Minibinder substitutions against BamE

A methionine one residue from the C terminus marks this site on outer membrane protein assembly factor BamE. It lies beside a set of strands that present aromatic and acidic side chains, and the 85-residue starting binder meets this surface with its first and third helices. All structures and binding outcomes here are computational predictions, not measurements.

Target: MKHRIFVFIFLLSSLIAKSQTSNIMTSSEFEGIKINTTTLADLKKTKGKQSAVEKLLGPAASFSMNETETYYYFTFNGLKVDFSTMGSKPFVESFEINSNASSITIKGATVTIGDNISKLGKIVFSLGRNGAKSILFTECEDCDAFINIEFDQAANTITKISYMDMS

Starting binder: NDEEEEELRILMIKFRRMLRRLLGFDPDDADDDDDDDDEDGRRRRYLLRAYRAMRQVKAEGGSAEEFRARSRRYIINYLLGNDDQ

Computed backbone of the complex, before any changes:
């Protein structure tokens, strides 16, 4: 009786430990993610310089910097991009796609706001406390940079696409 | 050491900026009497709690890896909707 209960608890712990919460990509795949027609790698190479960024993404609707010129803020149609030059050098600190005027390409699948998540192909969901589903793409489970795709749980349509580099 | 302390200072600045983007305002300017009871209010209060917690981690002189791991957990929990604590 007691050994069967112990084995059952151990098996449940094993099942929980096998749950995967993010879609793991190789470095080449992650750096090859495209915002519109621009790869993340090429966007990083601009180092946030306004003319270089605008050559890749088109003219910004707005551009500004903080007083020390260590943070650069760009707004485009359906896209916000923030660069940082502080610390250990993630030059793209974040971006957000918030309308269908901009799109993302992940491993050959191009999606935007309003698209069904099925266009991403086979994906793994991250589950929240209330069973809400999210989609995360990253290079490793504990990596500091990730793509988050938010979607309407009932319609499975994309509502926001964001990137953060917390390194 | 001075290098770790400087790295923590930079990480805290980056975290504050990320929270500003998510909140729409600087967390240093937050009023503790935000009393919205809806989901948006709960989500803002979660991020403000995260901000205060990470300020404490910096003040205690934790490692940069510890700071990144904890701040990342706060942001992921927020994105997953695990922000009702």
């Amino acid at each position: 009786m007691k050994h069967r209960i112990f084995v059952f608890i151990f098996l449940l712990s094993s099942l929980i430990a096998k749950s995967q919460t993010s879609n793991i990509m190789t470095s080449s795949e992650f750096e090859g993610i495209k915002i519109n027609t621009t790869t993340l790698a090429d966007l990083k190479k601009t180092k946030g310089k306004q003319s270089a960024v605008e050559k890749l993404l088109g003219p910004a609707a707005s551009f500004s910097m903080n007083e020390t010129e260590t943070y650069y803020y760009f707004t485009f149609n359906g896209l916000k991009v923030d660069f940082s030059t502080m610390g250990s050098k993630p030059f793209v600190e974040s971006f957000e796609i918030n309308s269908n005027a901009s799109s993302i390409t992940i491993k050959g699948a191009t999606v935007t706001i309003g698209d069904n998540i099925s266009k991403l192909g086979k994906i793994v969901f991250s589950l929240g406390r209330n069973g809400a589903k999210s989609i995360l793409f990253t290079e490793c489970e504990d990596c500091d940079a990730f793509i988050n795709i938010e979607f309407d749980q009932a319609a499975n349509t994309i509502t926001k696409i964001s990137y953060m580099d917390m390194s | 050491n001075d290098e770790e302390e400087e790295e923590l200072r930079i990480l805290m600045i980056k975290f504050r900026r990320m929270l500003r983007r998510l909140l729409g305002f600087d967390p240093d300017d937050a009023d503790d009497d935000d009393d919205d009871d809806d989901e948006d209010g709960r989500r803002r209060r979660y991020l403000l709690r995260a901000y205060r917690a990470m300020r404490q981690v910096k003040a205690e002189g934790g490692s940069a890896e510890e700071f990144r791991a904890r701040s990342r957990r706060y942001i992921i929990n927020y994105l997953l909707g695990n922000d009702d604590q």

Each round is compared with the parent, the best design up to that point. Substituted residues always belong to the binder.

Round 1 combines Ile13→Leu and Phe15→Asp in helix 1, where the original residues rest on the target's Met86 and Met166, respectively. Predicted affinity falls sharply, and the variant cannot be placed reliably on the target. A carboxylate is a poor partner for methionine, which makes Asp15 the likelier cause, but the two effects are not separated.

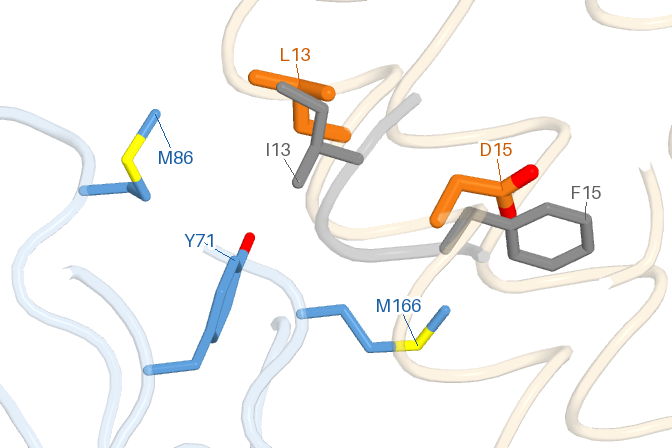
Ile13→Leu and Phe15→Asp near the target's Met86 and Met166, with old side chains gray, new ones orange and target residues blue. Throughout, dashed lines are the polar contacts of just the one model drawn; only those that persist from model to model count as bonds in the text.

Round 2 makes Ile75→Leu and Leu79→Met in helix 3. Ile75 lies against the target's Met164 and Met166, and Leu79 against its Phe146 and Asn148. The variant is predicted to bind more weakly. Leu75 keeps both partners, but Met79 trades Phe146 for Met164, and the binder's Lys14 loses its hold on target Met86. Staying hydrophobic is apparently not enough here; shape may matter too.

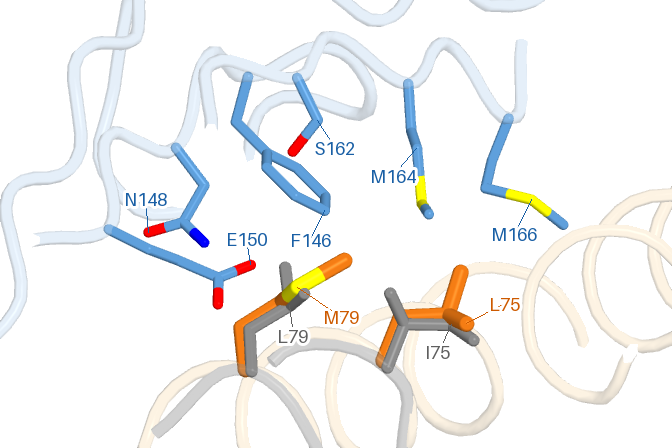
Ile75→Leu and Leu79→Met with the target's Phe146, Asn148, Met164 and Met166.

Round 3 tries Ile75→Val alone, shortening the side chain that touches target Met164 and Met166. Predicted affinity rises, and this variant becomes the parent. Valine still meets Met166. With no contact gained, the reason is uncertain, though a smaller branched residue may let the helix settle more comfortably.

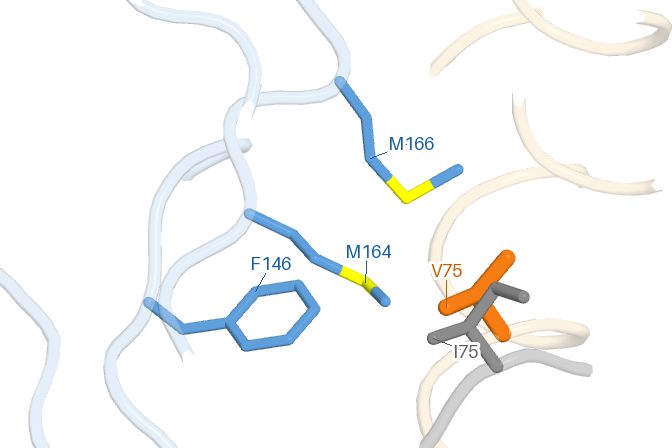
Ile75→Val beside the target's Phe146, Met164 and Met166.

In round 4, Leu22→Tyr replaces a helix 1 residue that leans on target Met164. The substitution is predicted to be deleterious. Tyrosine reaches the same methionine, but the binder's Phe15 loses contact with target Met166, suggesting that the larger ring disturbs nearby packing.

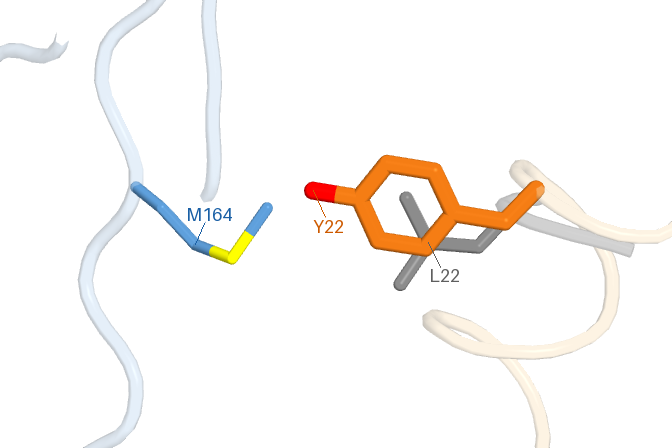
Leu22→Tyr next to the target's Met164.

Round 5 introduces Lys14→Arg in helix 1, where lysine hydrogen-bonds to the backbone of the target's terminal Ser167. This is expected to enhance affinity and is carried forward. Arginine keeps that bond, adds one to the backbone of target Asp165, and forms a salt bridge with target Glu93. Its broad guanidinium group can probably serve several acceptors at once more easily than lysine's single amine.

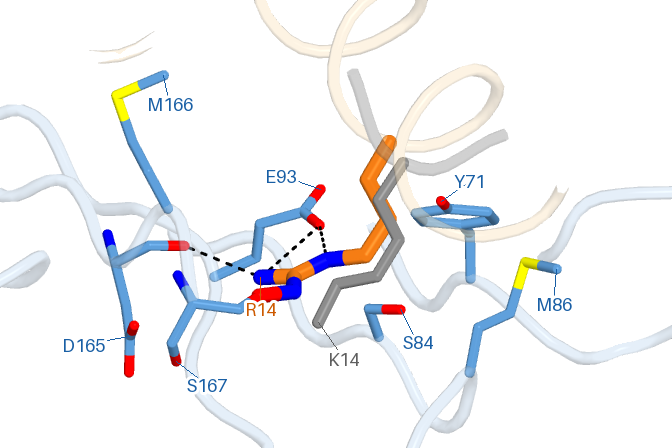
Lys14→Arg among the target's Glu93, Asp165 and Ser167.

Round 6 pairs Leu11→Val with Val75→Gly. Leu11 only grazes target Met166 and Ser167, while Val75 sits against Met166 and, in this model, Met164. Predicted affinity decreases greatly, and no dependable binding pose emerges. Glycine removes the packing side chain and tends to destabilize helices, a plausible cause, although Val11 may contribute.

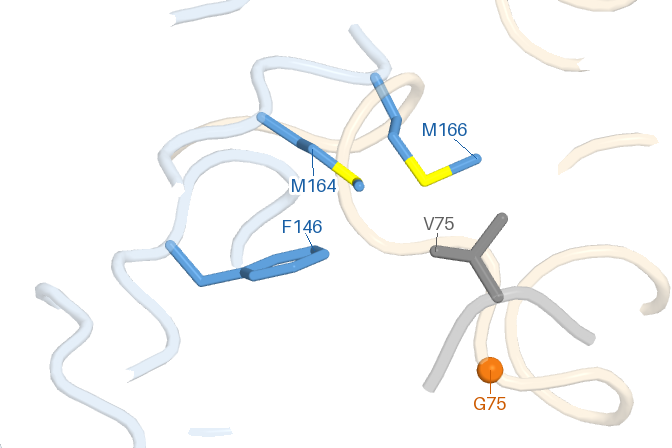
Val75→Gly, overlaid on the parent's pose, with the target's Phe146, Met164 and Met166.

Round 7 tests Leu79→Ala, trimming the side chain that covers target Phe146 and Asn148. The design is predicted to bind far more weakly. Both contacts disappear, and neither a backbone hydrogen bond to target Ser134 nor a new contact between binder Val75 and Phe146 makes up for them. This patch seems to need more hydrophobic bulk than a methyl group offers.

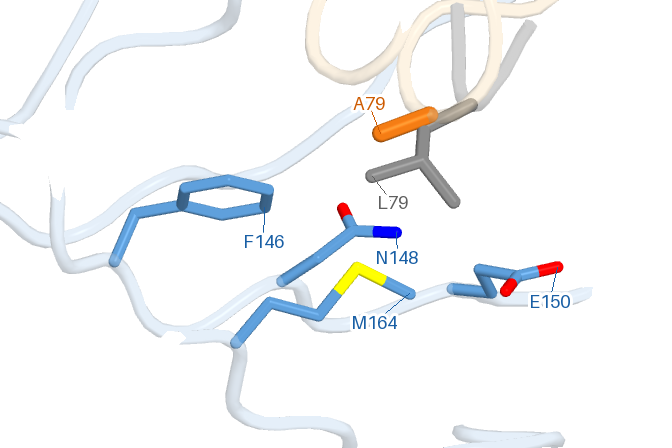
Leu79→Ala facing the target's Phe146 and Asn148.

Round 8 combines Leu79→Ala with Ile10→Asn. In the parent, Leu79 covers target Phe146 and Asn148, and Ile10 in helix 1 rests on target Met86 and Gly87. Predicted affinity again drops steeply. Asn10 retains only Met86, and Ala79 just brushes Ser134 and Asn148. The alanine is so costly alone that little can be inferred about position 10.

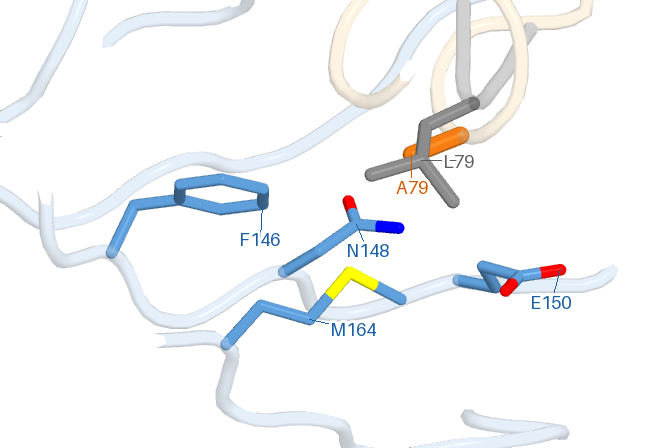
Leu79→Ala, from the double substitution, near the target's Phe146 and Asn148.

Round 9 makes Arg17→His and Leu79→Ile. Arg17 in helix 1 lies along target Tyr71 and hydrogen-bonds to Tyr73, while Leu79 has its usual partners, Phe146 and Asn148. The pair is predicted to be beneficial and gives the new parent. His17 packs against both tyrosines and Asp82 of the target, with hydrogen bonds to Tyr73 and Glu93. Ile79 preserves leucine's contacts and adds a backbone hydrogen bond to target Ser134. A compact polar ring plausibly suits the aromatic, acidic pocket, but either substitution could account for the gain.

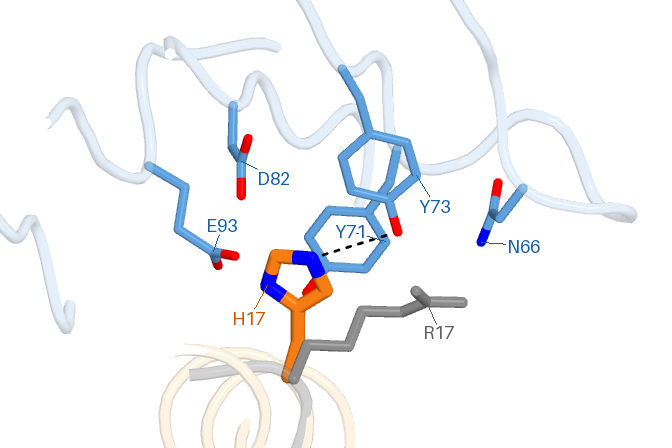
Arg17→His with the target's Tyr71, Tyr73, Asp82 and Glu93.

Round 10 turns to Arg73→Gln, at a helix 3 position with no lasting target contact. The substitution is predicted to be neutral and is not kept. Glutamine only skims target Gln20, probably too lightly to matter.

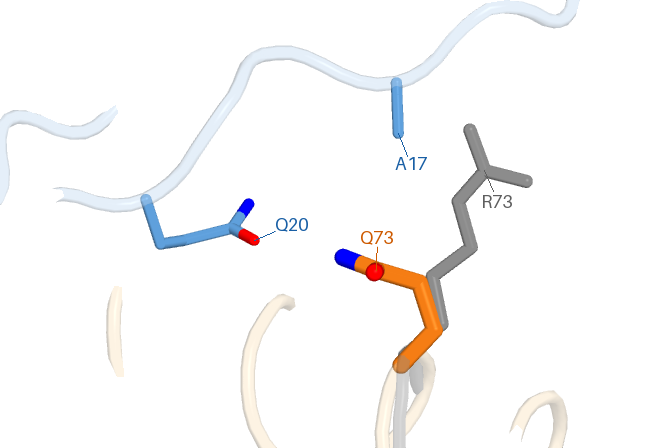
Arg73→Gln near the target's Ala17 and Gln20.

In round 11, Arg21→His replaces a helix 1 residue that forms a salt bridge with target Asp82 but also sits near the positive charge of target Lys80. Predicted affinity is about the same, so the parent stands. Histidine hydrogen-bonds to target Glu96 instead. Losing an attraction and a repulsion together may roughly balance out.

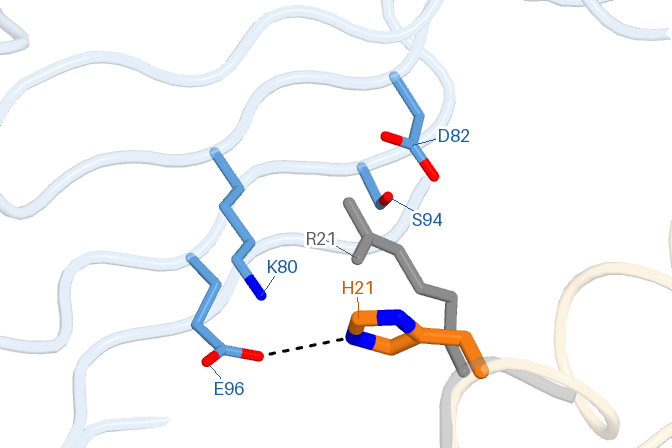
Arg21→His among the target's Lys80, Asp82 and Glu96.

Round 12 makes Gln85→Met at the binder's C terminus, which has no stable partner on the target. No clear change in affinity is expected, and glutamine stays. Methionine does lie against target Arg129, but a contact from a presumably mobile chain end may be worth little.

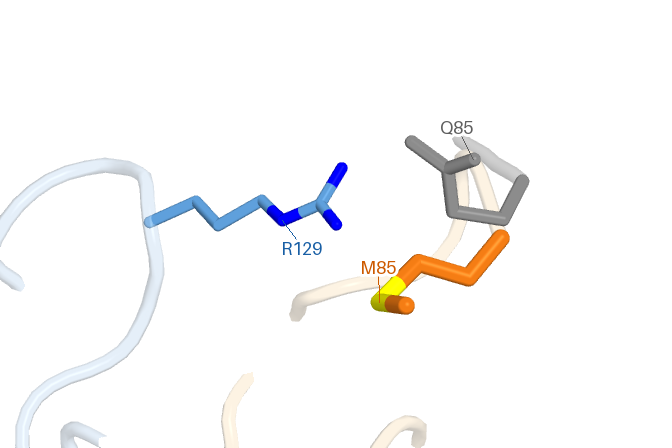
Gln85→Met beside the target's Arg129.

Round 13 restores two starting residues through Arg14→Lys and His17→Arg. Arg14 engages target Phe91, Glu93 and the backbone of Asp165 and Ser167, while His17 contacts target Tyr71, Tyr73, Asp82 and Glu93. The combination is expected to reduce affinity. Both positions lose their link to Glu93, as does the binder's Met18, and the Asp165 bond also goes. This suggests that the network around Glu93 matters, without showing histidine's own share.

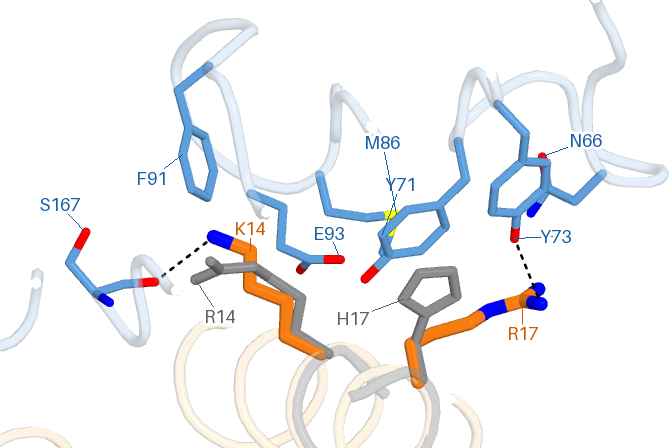
Arg14→Lys and His17→Arg with the target's Tyr71, Tyr73, Phe91, Glu93 and Ser167.

Round 14 places Gln56→Arg in helix 2, away from the interface. Predicted affinity holds level, and the parent is retained. Arginine finds no steady partner either, so the added charge probably just faces solvent.

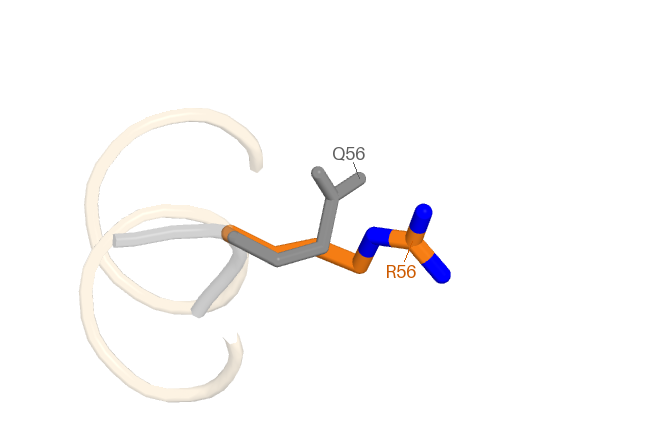
Gln56→Arg, with no target residue close enough to be drawn.

Round 15 tries Asn82→His in the binder's tail, where asparagine touches target Arg129 and hydrogen-bonds to its backbone. The variant is predicted to bind about as tightly as the parent and is set aside. Histidine moves the bond to the backbone of target Leu127 and rests on Gly128 and Arg129, apparently an even exchange.

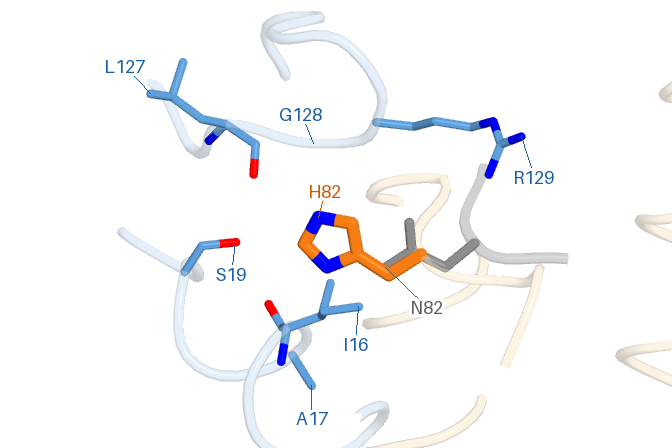
Asn82→His along the target's Leu127, Gly128 and Arg129.

In round 16, Asp84→Asn removes the charge from a tail residue that forms a salt bridge with target Arg129. The effect is predicted to be neutral, and aspartate remains. Asparagine still hydrogen-bonds to Arg129, which may be enough at this edge of the site.

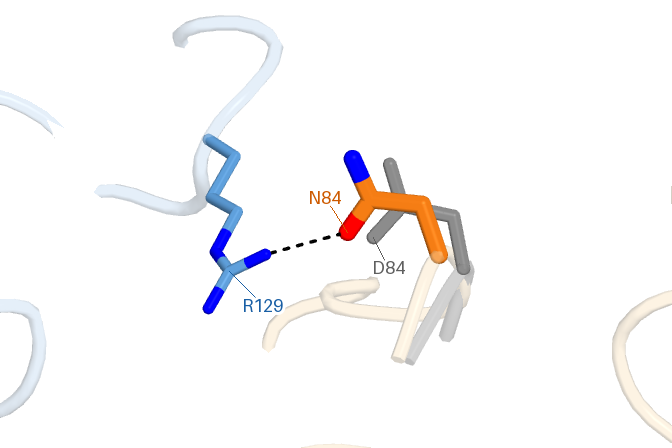
Asp84→Asn next to the target's Arg129.

The best design is the round 9 variant, carrying Lys14→Arg, Arg17→His, Ile75→Val and Leu79→Ile. It is predicted to bind far more tightly than the starting binder, with a confidently modelled interface.

Final binder: NDEEEEELRILMIRFRHMLRRLLGFDPDDADDDDDDDDEDGRRRRYLLRAYRAMRQVKAEGGSAEEFRARSRRYVINYILGNDDQ

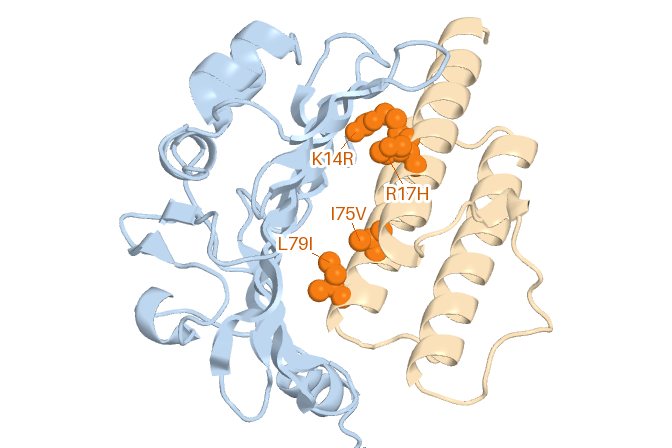
The final complex, with BamE pale blue, the binder pale orange and side chains that differ from the start as orange spheres.

The predictions favor a binder that joins a polar network on helix 1 to closely fitted hydrophobic packing on helix 3. Binder position 14 does best as arginine, reaching the target's Glu93 and C-terminal backbone. Histidine at 17 fits the target's tyrosines, though it is only tested alongside other substitutions. Position 75 favors a small branched side chain, valine, against target Met166, and position 79 needs leucine or isoleucine over target Phe146 and Asn148. The binder's Phe15, Met18 and Arg72 also surround Met166, and its Ile10 and Ile13 cover target Met86, but their individual contributions are unresolved.

The models argue against alanine at 79 and tyrosine at 22 and, less directly, against glycine at 75 and aspartate at 15. Binder positions 21, 56, 73, 82, 84 and 85 tolerate the substitutions tried but show no predicted gain from them.